# Minibinder design against steroid Delta-isomerase

Target, steroid Delta-isomerase from Pseudomonas putida: MNLPTAQEVQGLMARYIELVDVGDIEAIVQMYADDATVEDPFGQPPIHGREQIAAFYRQGLGGGKVRACLTGPVRASHNGCGAMPFRVEMVWNGQPCALDVIDVMRFDEHGRIQTMQAYWSEVNLSVREPQ

Starting minibinder: MEDPEDLSLEEAEERLRELIREFYENPEMADSKDFVIRFIKFYGYIKANPRASEEFKEEGREALRALKKALKKREGEALYFYLKRAIDFLE

The two are predicted to dock like this:
């Protein structure tokens, strides 16, 4: 795949969320370029390369009980970039919790994620009881 | 649950003092999702405020480190991963 079109970016980023939702860590890592960077949360030192990225996703998703879904449409540009709002749902000591995140991604000319920046902090954690 | 941004600085400081006291008096409060998230949110708000005293920010940081240590029993749970990353950024 060349540099993805705006429509292809939408599809790739939606696929990424589907993979997070099912916890398919190997498939997630295969979406990244070999020398990709991840900043999660944005503002922390980036992690580099598939080995560190795999370790990152194992720590975040490897315990299970994580669900993820888009909360609005993927925004995509014509230069291989996109931004998407999504929600991560997880369980803490039997209690549900949610985190609202915006991911910003730039894809390379092979259609793989070259950079990923996740915008969130504690202000985006839900403290309300779910119904 | 109150968000710290809806309070005056003085009110937010009093809430964080209460959270710190509750944690030191009963460390099992670290098992409460609402308590932990509220603690982190109030600390983050106070730390970011230039009008809050540096002495109080340091008191809050020490309590936050103690809370992070108490949360380690939850290592392996997804929320622990996210909470640890939020706390590490605030330290």
């Amino acid at each position: 795949m060349n540099l993805p079109t705006a429509q292809e970016v939408q599809g790739l980023m939606a696929r990424y969320i589907e993979l997070v939702d099912v916890g398919d860590i190997e498939a997630i890592v295969q979406m990244y370029a070999d020398d990709a960077t991840v900043e999660d949360p944005f503002g922390q030192p980036p992690i580099h390369g598939r080995e560190q990225i795999a370790a990152f996703y194992r720590q975040g998703l490897g315990g299970g009980k994580v669900r993820a879904c888009l909360t609005g449409p993927v925004r995509a540009s014509h230069n291989g970039c996109g931004a998407m709002p999504f929600r991560v749902e997880m369980v803490w000591n039997g209690q549900p919790c949610a985190l609202d995140v915006i991911d910003v991604m730039r894809f390379d000319e092979h259609g793989r994620i070259q950079t990923m920046q996740a915008y969130w902090s504690e202000v985006n954690l839900s403290v309300r009881e779910p119904q | 649950m109150e968000d710290p941004e809806d309070l005056s600085l003085e009110e937010a400081e009093e809430r964080l003092r209460e959270l710190i006291r509750e944690f030191y008096e009963n460390p099992e409060m670290a098992d409460s999702k609402d308590f932990v998230i509220r603690f982190i949110k109030f600390y983050g708000y106070i730390k970011a405020n230039p009008r809050a005293s540096e002495e109080f920010k340091e008191e809050g940081r020490e309590a936050l480190r103690a809370l992070k240590k108490a949360l380690k029993k939850r290592e392996g749970e997804a929320l622990y991963f996210y909470l640890k990353r939020a706390i590490d950024f605030l330290e």

All structures, and all judgements of whether binding rises, falls or holds, are computed rather than measured.

## The target-facing sides of helices 3 and 5

In terms of predicted binding, p.Arg85Ile is neither a gain nor a loss relative to the template (the best design so far), which stays unchanged. In binder helix 5, Arg85 hydrogen-bonds to the backbone of target Asp40 and rests against Phe56 and Trp120. Isoleucine touches only target Pro41 and Trp120, so the hydrogen bond appears dispensable.

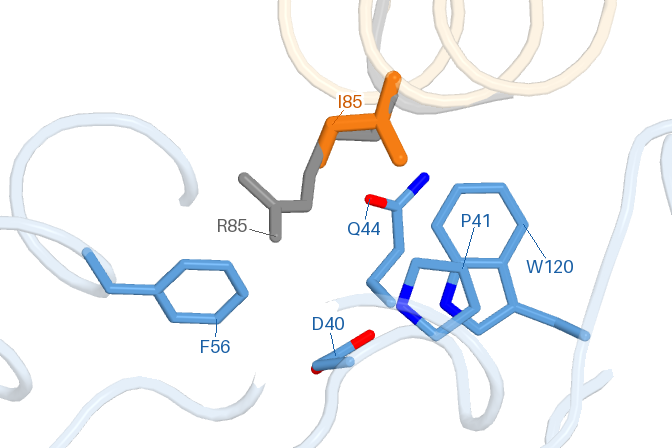
Binder swap p.Arg85Ile, with the old side chain gray, the new one orange, and target Asp40, Pro41, Phe56 and Trp120 blue. Here and below, any dashes link polar atoms that lie close in one sampled model; only those that persist from model to model count as bonds in the text.

p.Ile37Met: a worse binder by prediction, and not kept. Ile37, in binder helix 3, lies against target Leu125 and Val127, while methionine trades Leu125 for Cys97. Binder Asp31 and Arg74 also lose their hydrogen bonds to target Asn93. A compact, branched side chain may fit this hydrophobic patch better.

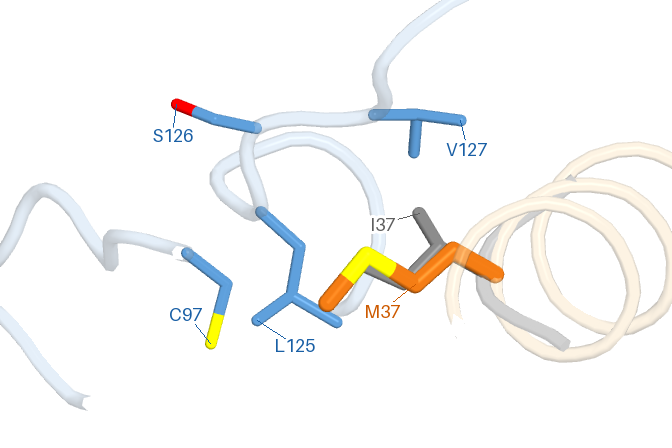
p.Ile37Met beside target Cys97, Leu125 and Val127.

With p.Lys41Tyr included, the binder is expected to track the template closely, so lysine stays. From helix 3, it contacts target Glu122, Val123, Leu125 and Val127 and hydrogen-bonds to the Leu125 backbone. Tyrosine retains only Val123, but new contacts elsewhere, including those of binder Ala30 and Tyr80 with target Trp92, may compensate.

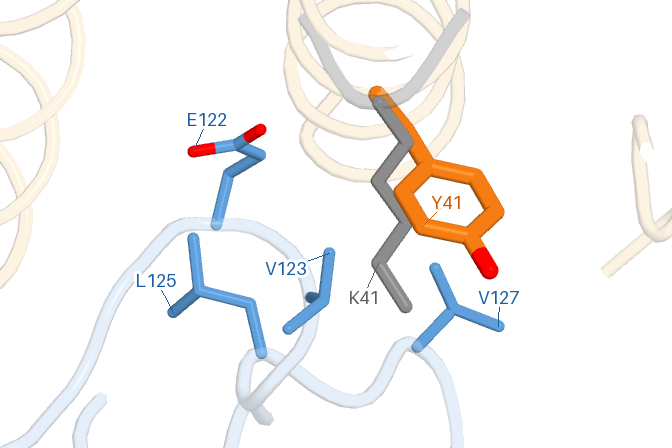
p.Lys41Tyr with target Glu122, Val123, Leu125 and Val127.

Modelled binding strength for the p.Arg38Leu/p.Ala86His variant seems far lower than for the template, and it is dropped. Originally, binder Arg38 (helix 3) only grazes target Val127, as binder Ala86 (helix 5) does target Trp120 and Glu122. The variant cannot be placed reliably on the target. Histidine may crowd the interface, but neither swap can be singled out.

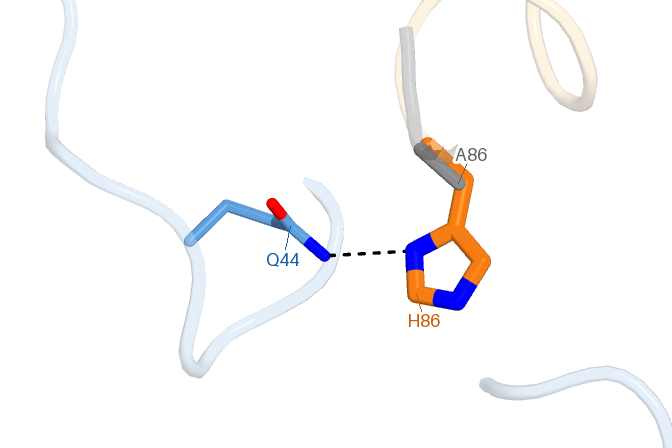
p.Ala86His near target Gln44, with the old binder laid onto the new pose.

For computed binding, p.Ile40Arg/p.Leu90Phe is a large step backward from the template and is discarded. Binder Ile40 (helix 3) and Leu90 (helix 5) both lean on target Glu122. Arginine could in principle pair with that glutamate, yet no dependable binding arrangement emerges. One or both replacements may be too bulky.

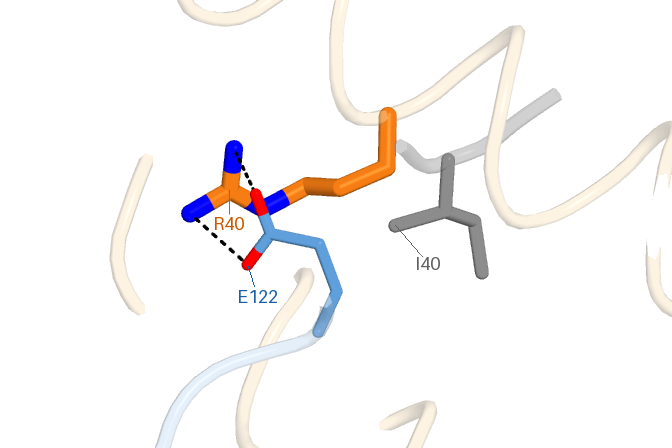
p.Ile40Arg next to target Glu122.

## Around target Trp92 and the Gly43 loop

p.Tyr80Phe: a worse binder in the model, so tyrosine stays. This helix 5 residue brushes target Trp92, whereas phenylalanine makes no consistent target contact. Farther along the helix, binder Phe89 loses target Gln44 and binder Leu90 loses target Glu122. The hydroxyl may help position the helix, though its own contacts do not explain the loss.

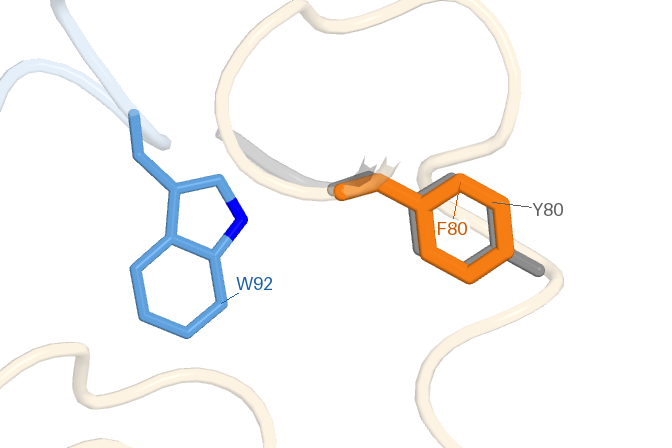
p.Tyr80Phe beside target Trp92.

As long as p.Arg74Tyr is included, the binder is predicted to outbind the template slightly, and this variant becomes the new template. Arg74, in binder helix 4, contacts target Trp92 and Asn93 and hydrogen-bonds to the latter. Tyrosine keeps only Trp92, which suggests that an aromatic ring suits the tryptophan well enough to offset the lost bond.

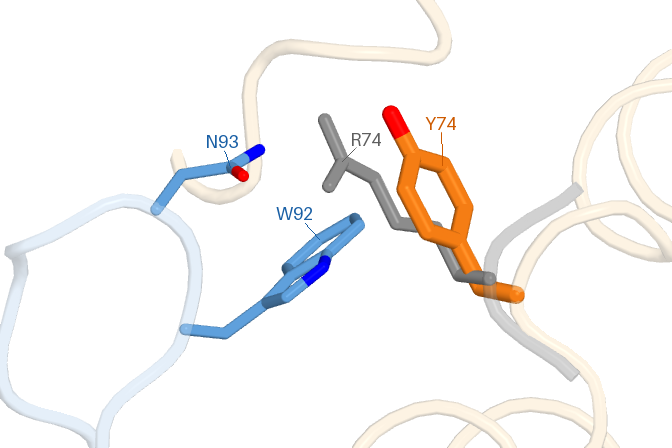
p.Arg74Tyr with target Trp92 and Asn93.

Predicted binding for the p.Phe89Tyr variant seems weaker than for the template, so it is set aside. Either ring, on binder helix 5, lies against target loop residues Gly43 and Gln44. Elsewhere, contacts shift both ways, with binder Ala86 and Leu90 losing target Trp120 and Glu122, respectively. The added hydroxyl may disturb how the helix sits.

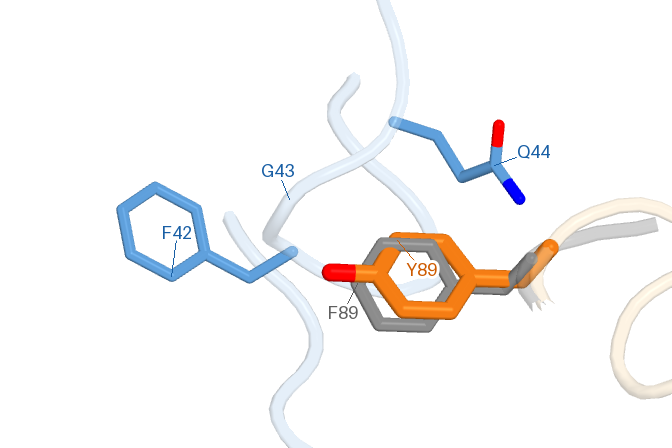
p.Phe89Tyr against target Phe42, Gly43 and Gln44.

In terms of modelled binding, p.Lys33Ala/p.Ala78Pro is an improvement over the template, and both swaps are carried forward. In binder helix 3, Ala33 keeps lysine's contacts with target Trp92 and Gln95. The lysine's hydrogen bond to the Trp92 backbone gives way to a backbone bond with Gln95. In binder helix 5, position 78 moves from target Met90 to Lys65 and Val66.

Binder Tyr74 also gains a hydrogen bond to target Asn93, and binder Tyr82 one to the backbone of target Gly60. Alanine may allow a closer approach, and proline may stiffen the start of its helix, but their contributions cannot be separated.

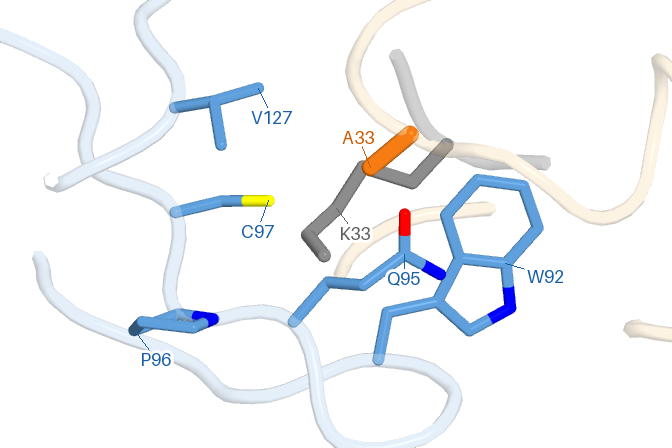
p.Lys33Ala among target Trp92, Gln95, Pro96 and Cys97.

## Target Leu125 and the stretch from Phe56 to Val66

p.Lys41Ile: a worse binder as computed, and not adopted. Isoleucine preserves the helix 3 contacts with target Glu122 and Val123, but its side chain cannot hydrogen-bond to the Leu125 backbone. Tyrosine loses that bond without penalty on an earlier template, so isoleucine's branched shape or the changed surroundings may also matter.

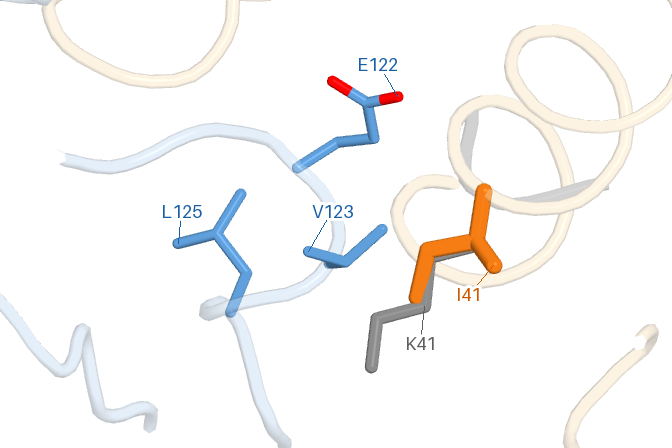
p.Lys41Ile beside target Glu122, Val123 and Leu125.

Carrying p.Ser32Leu/p.Pro78Asp, the binder is expected to stay close to the template, which is retained. Binder loop position 32 only skims target Trp92 and Gln95, before and after. Binder Asp78 keeps target Val66 and hydrogen-bonds to the backbones of Gly63 and Lys65. Such gains may be cancelled as binder Tyr82 loses its bond to target Gly60 and binder Leu83 leaves target Trp92.

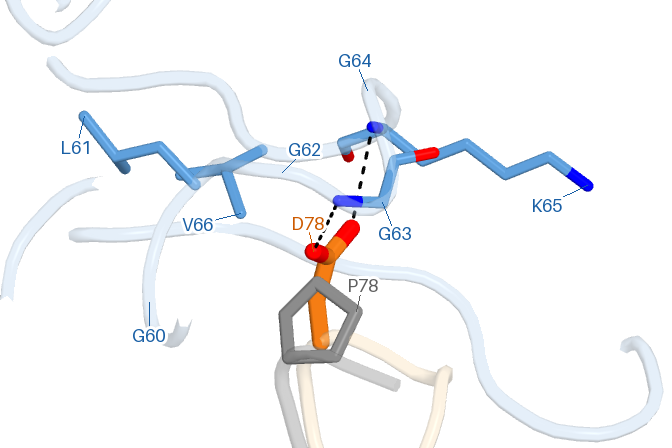
p.Pro78Asp along target residues Gly60 to Val66.

Computed binding strength for the p.Phe81Ile variant seems slightly higher than for the template, which it replaces. Phe81, in binder helix 5, spans target Phe56, Gln59 and Gly60, while isoleucine reaches only Gln59. Binder Ala30 and Glu77 now engage target Trp92, and binder Pro78 meets target Met90, although binder Tyr82 and Arg85 lose hydrogen bonds. The smaller side chain may let the binder settle toward the strand carrying Trp92.

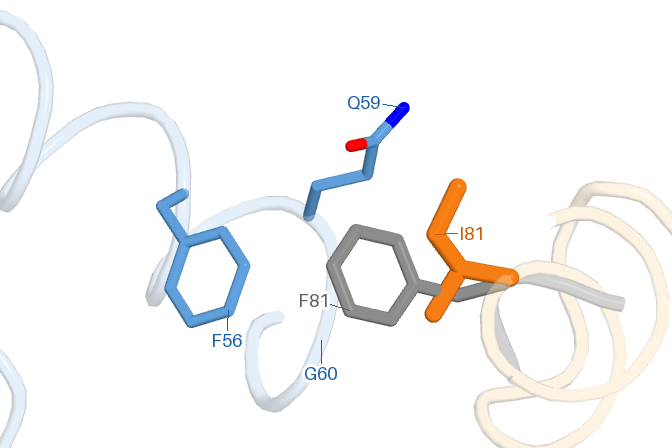
p.Phe81Ile with target Phe56, Gln59 and Gly60.

## The target Trp120 patch and binder helices 2 to 4

In predicted binding, p.Arg85Tyr is a step backward from the template, so arginine remains. It now touches target Pro41, Phe56 and Trp120. Tyrosine gives up Phe56, and nearby binder Phe89 comes away from target Gly43 and Gln44. Because isoleucine also loses Phe56 without harm, the likelier cause is a rigid ring displacing this end of helix 5.

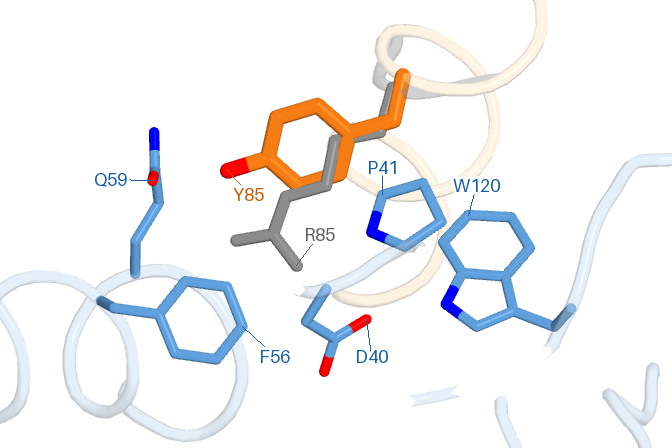
p.Arg85Tyr among target Pro41, Phe56 and Trp120.

p.Ala30Ser: no change in modelled binding, and none to the template. Either residue in binder helix 2 makes a backbone hydrogen bond to target Trp92, which probably explains why the hydroxyl matters little. Binder Glu77 loses its contact with that tryptophan at no evident cost.

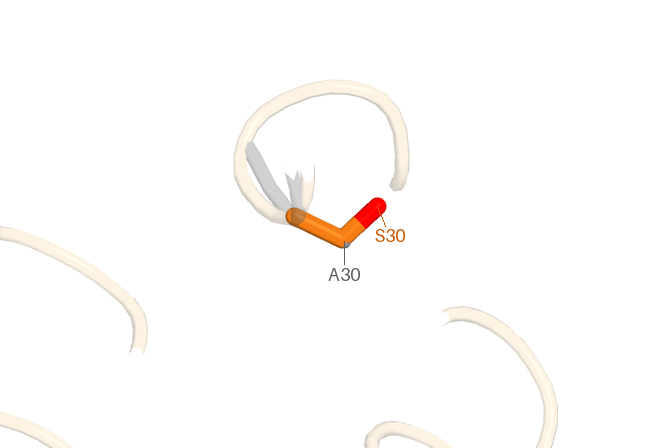
p.Ala30Ser, with no target residue near enough to be drawn.

With p.Arg85Met in place, the binder is predicted to match the template, and the swap is not taken up. Like isoleucine, methionine meets target Pro41 and Trp120 but not Phe56. This patch seems to need an aliphatic surface from helix 5 more than a positive charge.

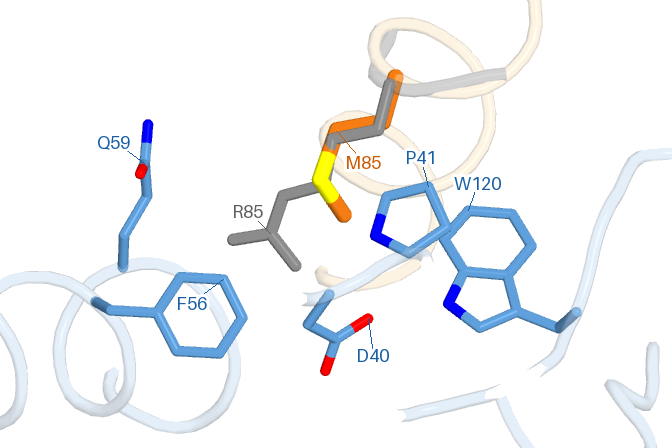
p.Arg85Met near target Pro41, Phe56 and Trp120.

Expected binding strength for the p.Ile37Gln/p.Leu71Tyr variant is far lower than for the template, and it is rejected. Binder position 37 still meets target Leu125, and binder position 71 (helix 4) still meets target Trp92. However, binder Lys41 loses target Glu122 and Val123, and binder Met1 loses target Val127. A polar amide on a hydrophobic patch, extra bulk beside the tryptophan, or both could be responsible.

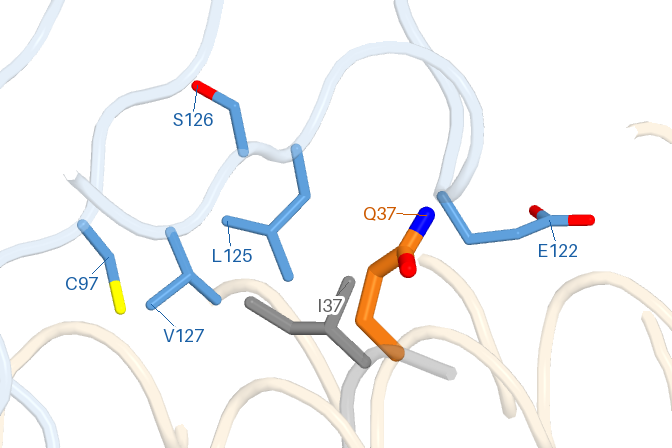
p.Ile37Gln with target Cys97, Glu122, Leu125 and Val127.

In terms of computed binding, p.Ile40Ala/p.Lys41Ile is a large step backward, leaving the template as it is. Both helix 3 positions keep touching target Glu122, but the hydrogen bond to target Leu125 disappears. Binder Ala30 and Ala33 also lose their hold on target Trp92. The drop exceeds that for p.Lys41Ile alone, hinting that bulk at position 40 matters, although the templates differ.

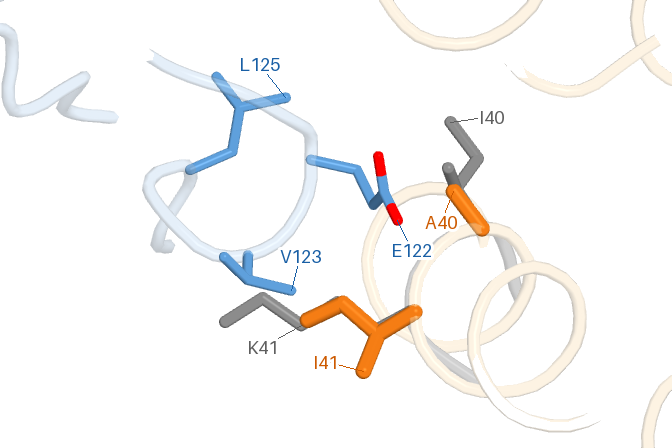
p.Ile40Ala/p.Lys41Ile beside target Glu122, Val123 and Leu125.

## The whole interface

The best design carries p.Lys33Ala/p.Arg74Tyr/p.Ala78Pro/p.Phe81Ile. It is predicted to bind far better than the starting minibinder, with a confidently modelled interface.

Its sequence: MEDPEDLSLEEAEERLRELIREFYENPEMADSADFVIRFIKFYGYIKANPRASEEFKEEGREALRALKKALKKYEGEPLYIYLKRAIDFLE

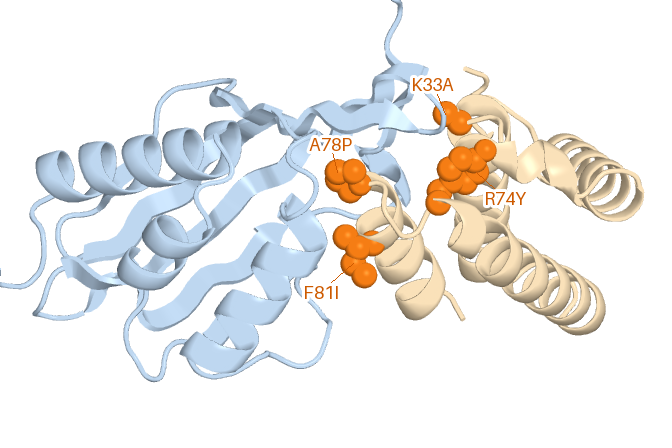
The final complex, with the target pale blue, the binder pale orange and side chains that differ from the start as orange spheres.

The predictions favor a largely hydrophobic surround for target Trp92, supplied by binder Ala33, Leu71, Tyr74, Leu79, Tyr80 and Leu83. Backbone hydrogen bonds from binder positions 30, 31 and 33 line its edge. Alanine at 33 and proline at 78 are favored as a pair.

Along binder helix 5, Tyr82 covers target Met90, Leu99 and Trp120, though no swap tests it. Isoleucine is slightly preferred to phenylalanine at 81, position 85 accepts arginine, isoleucine or methionine, and phenylalanine at 89 suits the target's Gly43 loop. On binder helix 3, isoleucines at 37 and 40 and lysine at 41 suit the target's Glu122 to Leu125 stretch, with tyrosine tolerated at 41 in the starting design.

The predictions argue against giving the binder methionine at 37, isoleucine at 41, phenylalanine at 80, or tyrosine at 85 or 89. They weigh most heavily against the paired swaps at 38/86, 40/90, 37/71 and 40/41, all of which alter size or polarity facing target Trp120 to Val127.